# Mutations in a minibinder against an XdhC Rossmann domain-containing protein

The target was an XdhC Rossmann domain-containing protein from Actinomycetes, possibly a single domain of it.

Target sequence: MTTGRRGRLAVMAASDHDPACDVAHGFSEAPPTERTLVAVFASPVAAHLLSYGADLRFRAVLVEPDPRRATEAGLDPAVEVVTSMPKLDTDTDVVVTDHHRDELGEVLRDALLHPARWIGVMGNPRHPGPHIEALAALGVPASEVERVHRPVGLNIGSRTPPEIAIATLAGLLADRNGRPGGFEF

Starting binder sequence: NDDDDEEPYTYDMLEDMARFIERLEARLAASTDEAERARLEDYIADEREFLAYMREEYLAYLRRRQ

This is the structural model for those sequences.
Amino acid sequence: MTTGRRGRLAVMAASDHDPACDVAHGFSEAPPTERTLVAVFASPVAAHLLSYGADLRFRAVLVEPDPRRATEAGLDPAVEVVTSMPKLDTDTDVVVTDHHRDELGEVLRDALLHPARWIGVMGNPRHPGPHIEALAALGVPASEVERVHRPVGLNIGSRTPPEIAIATLAGLLADRNGRPGGFEF
Amino acid sequence: NDDDDEEPYTYDMLEDMARFIERLEARLAASTDEAERARLEDYIADEREFLAYMREEYLAYLRRRQ
């Protein structure tokens, strides 16, 4: 599903005095905005999420402490795989795709040491997230725990791993763009 | 290759969830706060139901690949 359809028809793109207009004047190409998408724990959802993220030109990273699980996930070749949380910057979104893992608290604590743009954990919104207790047990202050978003993604009734991944990315894009998502404009 | 042959949940995920439920049960057994106990009972029930669903999807996947 990787599609790099940005054609070489690099012509006048922008109209009407928006930020893209300055780039279209041809003074220099805008540097690519490097957006990073980190999925934590190998899963069918993570594999779809990272494949779609790569198609959207995110730098796609899997953090999976168990290398066997990363190998078995059948990841898109563009996905970078690491066994521990890398350095994260303010243009990085972190999505924990499996809250049932024993490593949940440690991986989230490690992510919270960085100024990531957005950190969230998937899970059933009917219940308090298990990350709260896990982080508290590691001594993480409640104010830092509040940086972890839950639930994640647009509420589209997603059931399958690819649908969940689509809802998650759509939600992250809406959040990055300051939009409500769905059909509200 | 057919997208319908994709494994929706791995065996490792079923095991992880089973262990997670055991941790919730241990938390329930240790709790003396009635509000907390009620919340844990509801959570455990939901997780058991979802695990049963995950197992059925996993078994259906295995049957399709025989």

Every structure and binding outcome here was predicted by computation, and none was measured.

1. The first variant carried p.Phe20Ile. In the binder's first helix, Phe20 lay against target His100 and Pro130. The predicted affinity fell far short of that of the incumbent, the starting design. No reliable bound arrangement emerged, but a smaller, β-branched side chain probably could not cover those two rings as phenylalanine had.

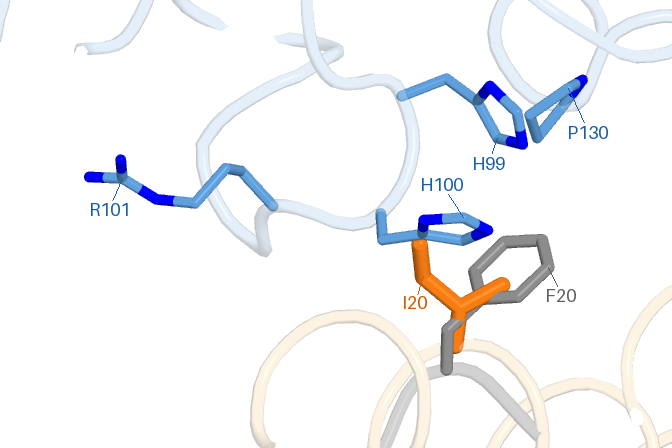
The p.Phe20Ile variant overlaid on the incumbent's pose, with the old side chain gray, the new one orange, and target His99, His100, Arg101 and Pro130 blue. These views use one predicted model apiece and draw its polar contacts as dashes; a bond that most other predictions lack is treated as absent in the text.

2. In the binder's second helix, p.Glu47Ile replaced a glutamate that hydrogen-bonded to target His100. Predicted binding worsened sharply, and the binder could not be placed with confidence. An isoleucine side chain cannot hydrogen-bond, so the histidine had presumably lost an important polar partner.

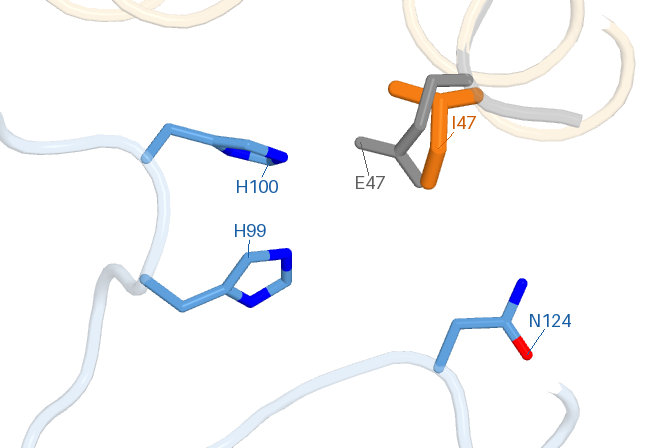
The p.Glu47Ile variant overlaid on the incumbent's pose, near target His99, His100 and Asn124.

3. The mutation p.Tyr43Ala removed a second-helix ring that rested on target His127. With it, the modelled binder appeared to bind about as tightly, and the incumbent stayed. Alanine still touched His127, suggesting that the ring was dispensable. Binder Glu47 gained a hydrogen bond to target His99, while binder Arg23 lost its bond to the target His100 backbone.

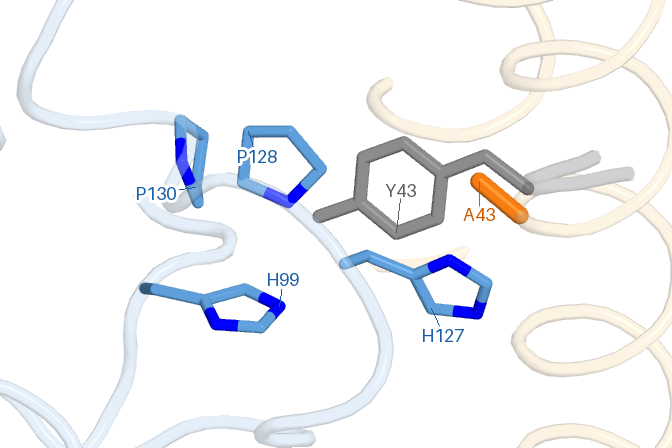
The p.Tyr43Ala site with target His99, His127, Pro128 and Pro130.

4. At the same position, p.Tyr43Phe took only the hydroxyl from the ring beside target His127. Computed binding resembled that of the incumbent, which was retained. Phenylalanine preserved the contact, so the hydroxyl seemed to contribute little.

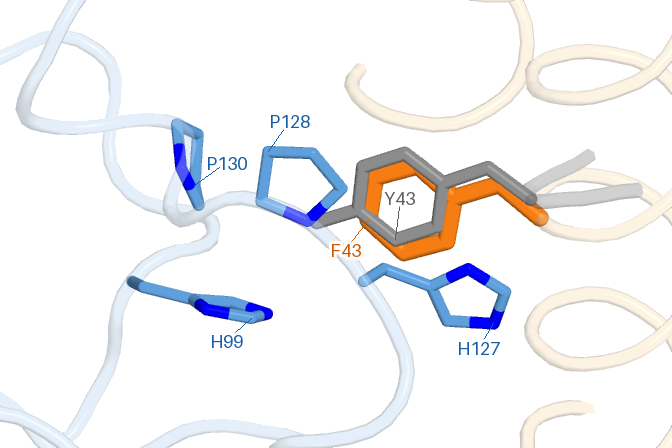
The p.Tyr43Phe site with target His99, His127, Pro128 and Pro130.

5. Next came p.Asp16Gln in the first helix, where binder Asp16 formed a salt bridge with target Arg69 but sat near the like-charged target Asp98. The prediction was that binding was down. Glutamine lay against target Arg101 instead and hydrogen-bonded to the target Asp102 backbone. Those contacts and the relief of repulsion apparently did not repay the loss of this position's link to Arg69.

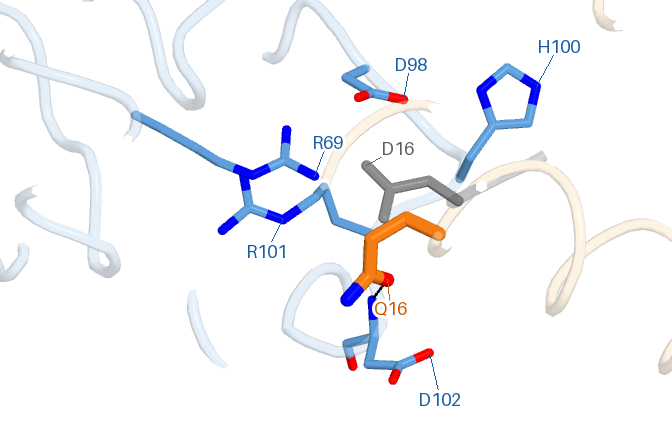
The p.Asp16Gln site with target Arg69, Asp98, Arg101 and Asp102.

6. The mutation p.Asp42Glu lengthened a second-helix acid that paired with target Arg126 and touched target His127. The predicted affinity roughly equalled the incumbent's, and the mutation was not kept. Both contacts survived, so the flexible arginine probably accommodated the extra methylene.

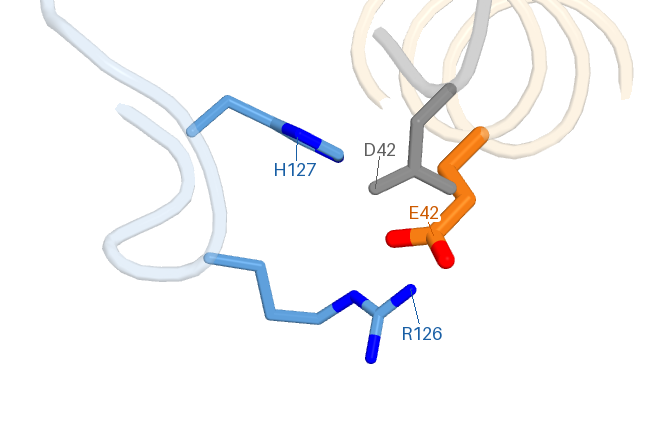
The p.Asp42Glu site with target Arg126 and His127.

7. With p.Glu47Leu, the binder's hydrogen-bond partner for target His100 was changed again. Modelled binding worsened greatly. Leucine only grazed His100, and binder Arg23 lost its bond to that residue's backbone. Two differently branched hydrocarbons had now fared alike, pointing to the missing carboxylate as the likely cause.

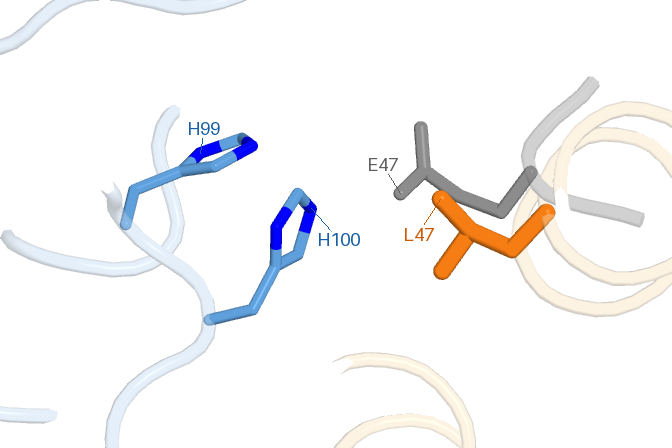
The p.Glu47Leu site with target His99 and His100.

8. In the first helix, p.Arg23Trp replaced an arginine that salt-bridged to target Asp102 and hydrogen-bonded to the target His100 backbone. This binder was predicted to bind far less tightly, and its placement was uncertain. The backbone bond had vanished harmlessly in variant 3, so the lost charge or the indole's bulk seemed the likelier explanation.

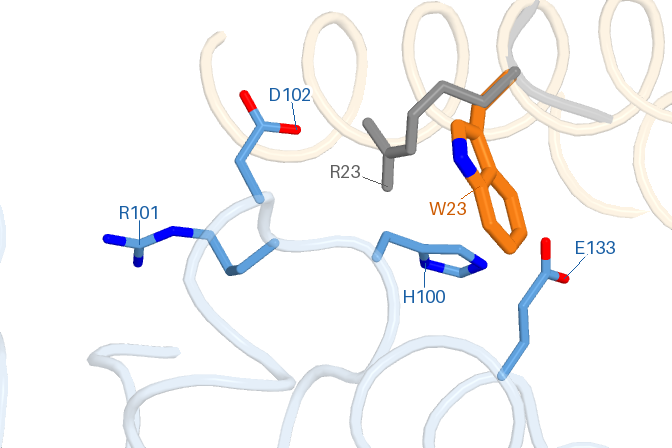
The p.Arg23Trp variant overlaid on the incumbent's pose, near target His100, Arg101, Asp102 and Glu133.

9. The mutation p.Met17Phe changed a first-helix methionine nestled against target His100. Computed binding trailed that of the incumbent by a wide margin, with no dependable complex to inspect. A rigid ring may not have fitted where the flexible methionine did.

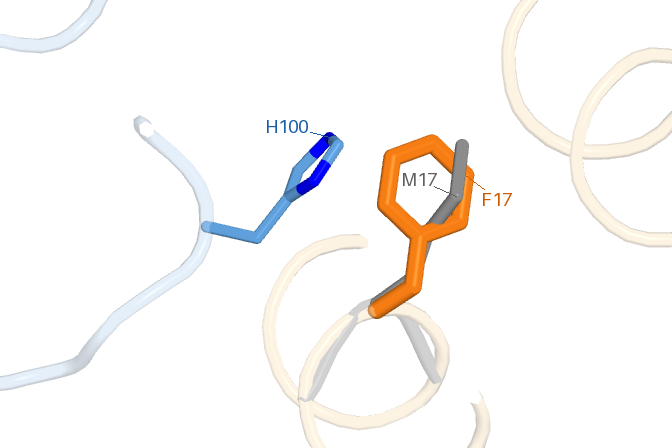
The p.Met17Phe variant overlaid on the incumbent's pose, beside target His100.

10. With p.Asp16Tyr, an aromatic residue replaced the binder aspartate that paired with target Arg69 near target Asp98. The prediction had binding steeply down. The binder found no convincing position on the target. Tyrosine was plausibly too large to keep a polar link to Arg69 without crowding the target loop around His100.

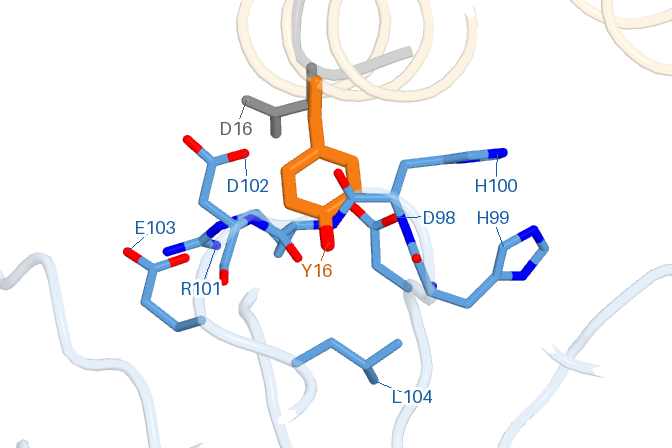
The p.Asp16Tyr variant overlaid on the incumbent's pose, with target residues Asp98 through Leu104.

11. Near the start of the second helix, p.Glu34Pro altered a residue with no persistent target contact. The expected affinity was about level with the incumbent's, and the mutation was left behind. Proline also stayed clear of the target, although binder Arg39 picked up a contact with target Pro128. Helices often accept proline in their first turn, which may explain the tolerance.

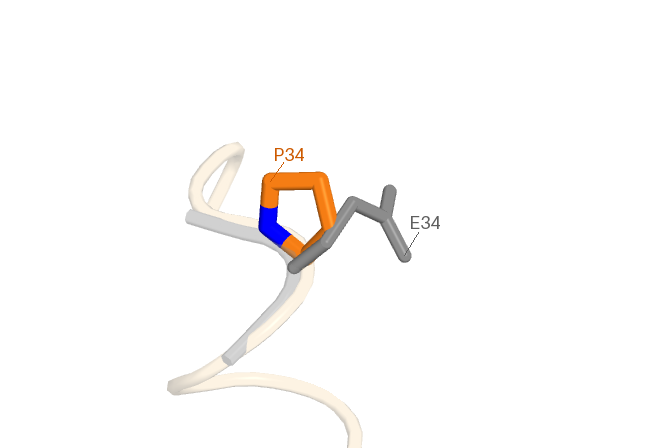
The p.Glu34Pro site, with no target residue near enough to draw.

12. Farther along that helix, p.Phe50Glu put an acid in place of a ring that also lacked a persistent target contact. Predicted binding improved, and this variant became the incumbent. Glu50 made no steady contact either, so the interface did not explain the gain. An effect on the binder's own fold or surface charge was possible.

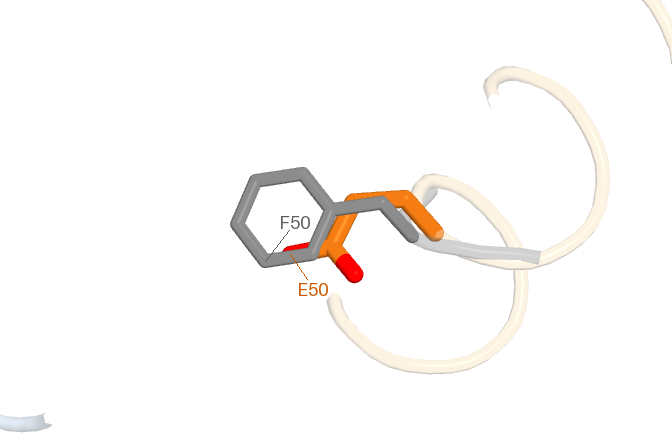
The p.Phe50Glu site, with no target residue near enough to draw.

13. On that new background, p.Thr10Leu changed a residue in the binder's N-terminal loop that did not consistently touch the target. The modelled binder appeared to bind about as tightly, and the incumbent stood. Leu10 reached target Pro44, and binder Tyr9 settled against target Ser43, Pro44 and Arg69. However, binder Glu6 lost its hydrogen bond to target His48, so the loop may simply have traded one attachment for another.

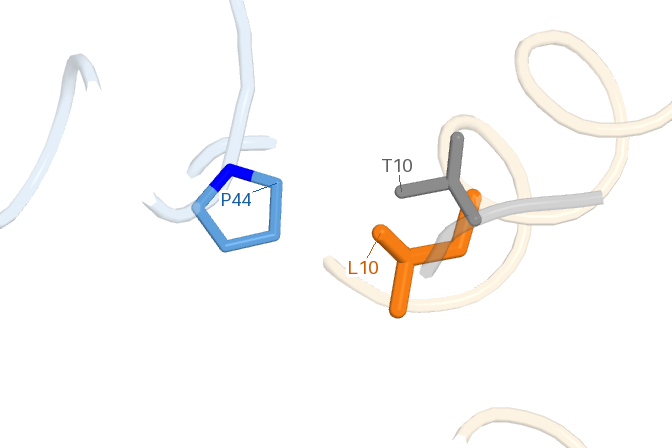
The p.Thr10Leu site with target Pro44.

14. In the same loop, p.Glu6Phe replaced the glutamate that leaned on target His48 and hydrogen-bonded to it. Computed binding surpassed that of the incumbent, and the mutation was carried forward with p.Phe50Glu. Phe6 lay against both His48 and target Pro162, whose rings offer good surfaces for an aromatic side chain, and this packing probably outweighed the lost hydrogen bond. Other gains may have helped: binder Thr10 now touched target Pro44, and binder Arg39 met target Pro128 and paired with target Glu133.

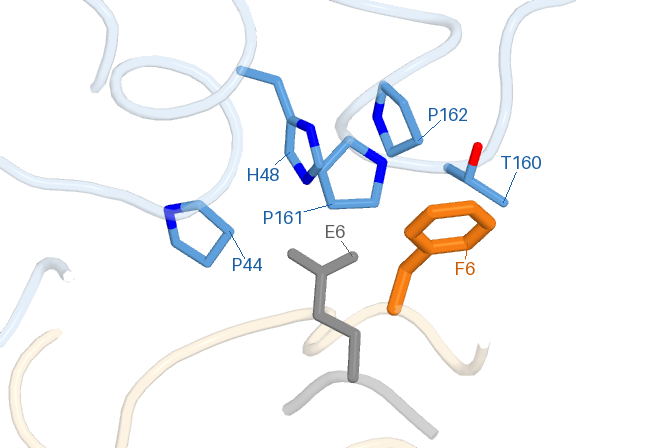
The p.Glu6Phe site with target Pro44, His48, Thr160, Pro161 and Pro162.

15. The mutation p.Glu36Arg reversed the charge of a second-helix glutamate lying near the like-charged target Glu133. Predicted binding was flat, so the incumbent remained. Arg36 formed a salt bridge with Glu133, but binder Arg39 lost its own bridge there and its contact with target Pro128, and binder Asp12 lost its bridge to target Arg69. One arginine seemed largely to have taken over from another.

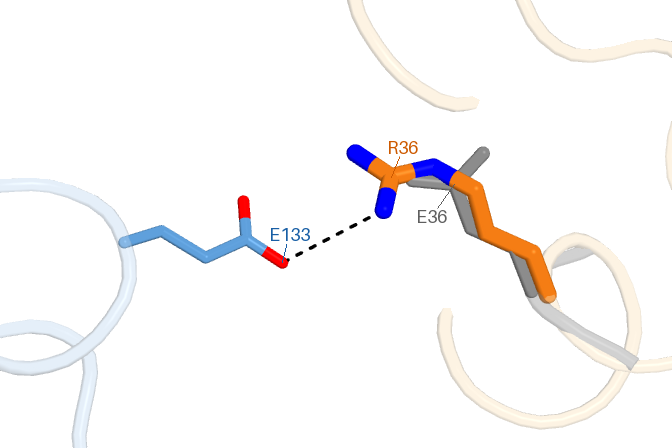
The p.Glu36Arg site with target Glu133.

16. With p.Asp16Ser, a small neutral residue replaced the binder aspartate, which by now bridged target Arg69 and Arg101 while still near target Asp98. The predicted affinity about matched the incumbent's, and the aspartate was retained. Serine hydrogen-bonded to Arg69, although binder Asp12 and Arg39 lost the same contacts as in variant 15. Taken with glutamine and tyrosine on the starting background, this suggested that a short polar side chain engaging Arg69 mattered more than the charge.

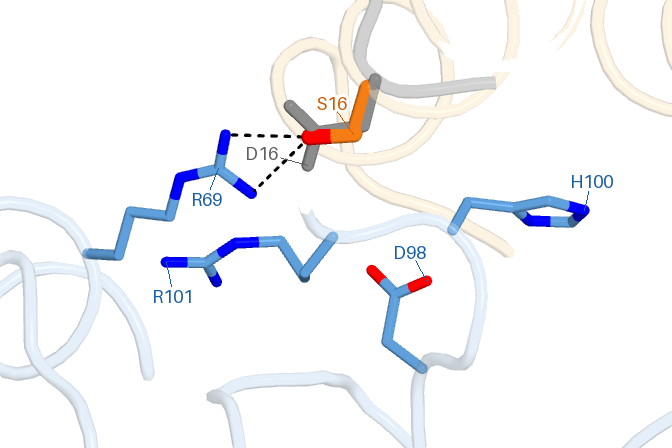
The p.Asp16Ser site with target Arg69, Asp98, His100 and Arg101.

17. The mutation p.Thr10Leu was then made in the incumbent carrying Phe6, where binder Thr10 already touched target Pro44. Modelled binding worsened. Leucine kept that contact, binder Pro8 met target Glu72, and binder Tyr9 met target Ser43 and Arg69, but Phe6 came away from target His48 and Pro162. Binder Asp16 also lost its bridge to target Arg101. A loop rearrangement that had been neutral in variant 13 probably cost more now that there was an aromatic anchor to dislodge.

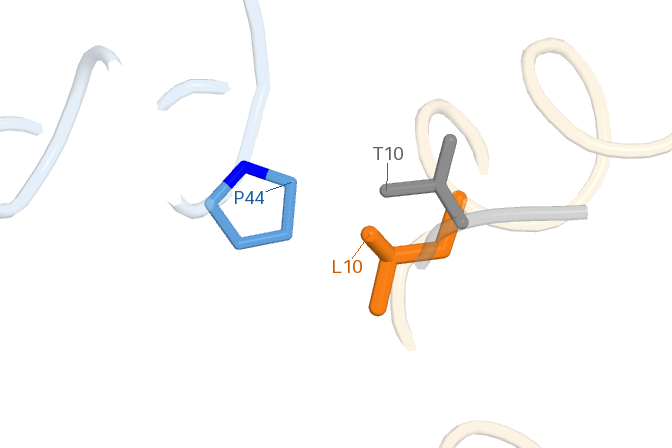
The p.Thr10Leu site beside target Pro44.

The best design was p.Glu6Phe+p.Phe50Glu. It was predicted to bind far better than the starting design, and its interface was modelled with confidence.

Final binder sequence: NDDDDFEPYTYDMLEDMARFIERLEARLAASTDEAERARLEDYIADEREELAYMREEYLAYLRRRQ

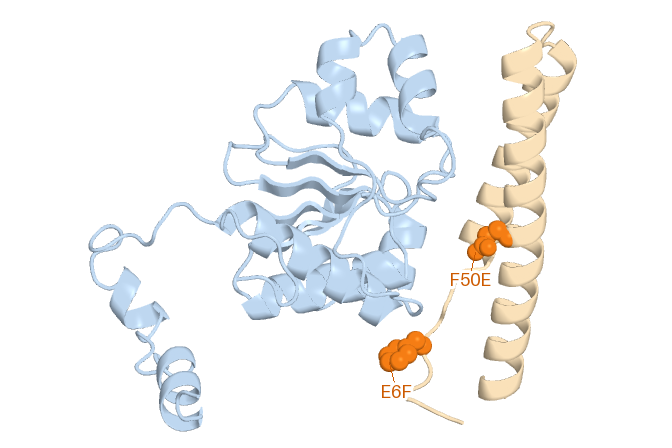
The whole final complex, with the target pale blue, the binder pale orange, and the side chains of p.Glu6Phe+p.Phe50Glu as orange spheres.

The predictions favored a binder that surrounded target His100 and its loop with a flexible hydrophobic residue at 17, an aromatic ring at 20, a hydrogen-bonding carboxylate at 47, and an arginine at 23 paired with target Asp102. Every replacement tried at those four positions was heavily penalized, although only a few were sampled. They also favored a short polar residue at binder position 16 that engaged target Arg69, and phenylalanine at binder position 6 against target His48 and Pro162. Glutamate was preferred to phenylalanine at binder position 50 for reasons the contacts did not reveal, while positions 34, 36, 42 and 43 tolerated the changes made.

The predictions argued against aliphatic residues at binder position 47, aromatic bulk at 16, 17 or 23, and leucine at 10 once Phe6 was present. New contacts that displaced useful existing ones generally brought no predicted benefit.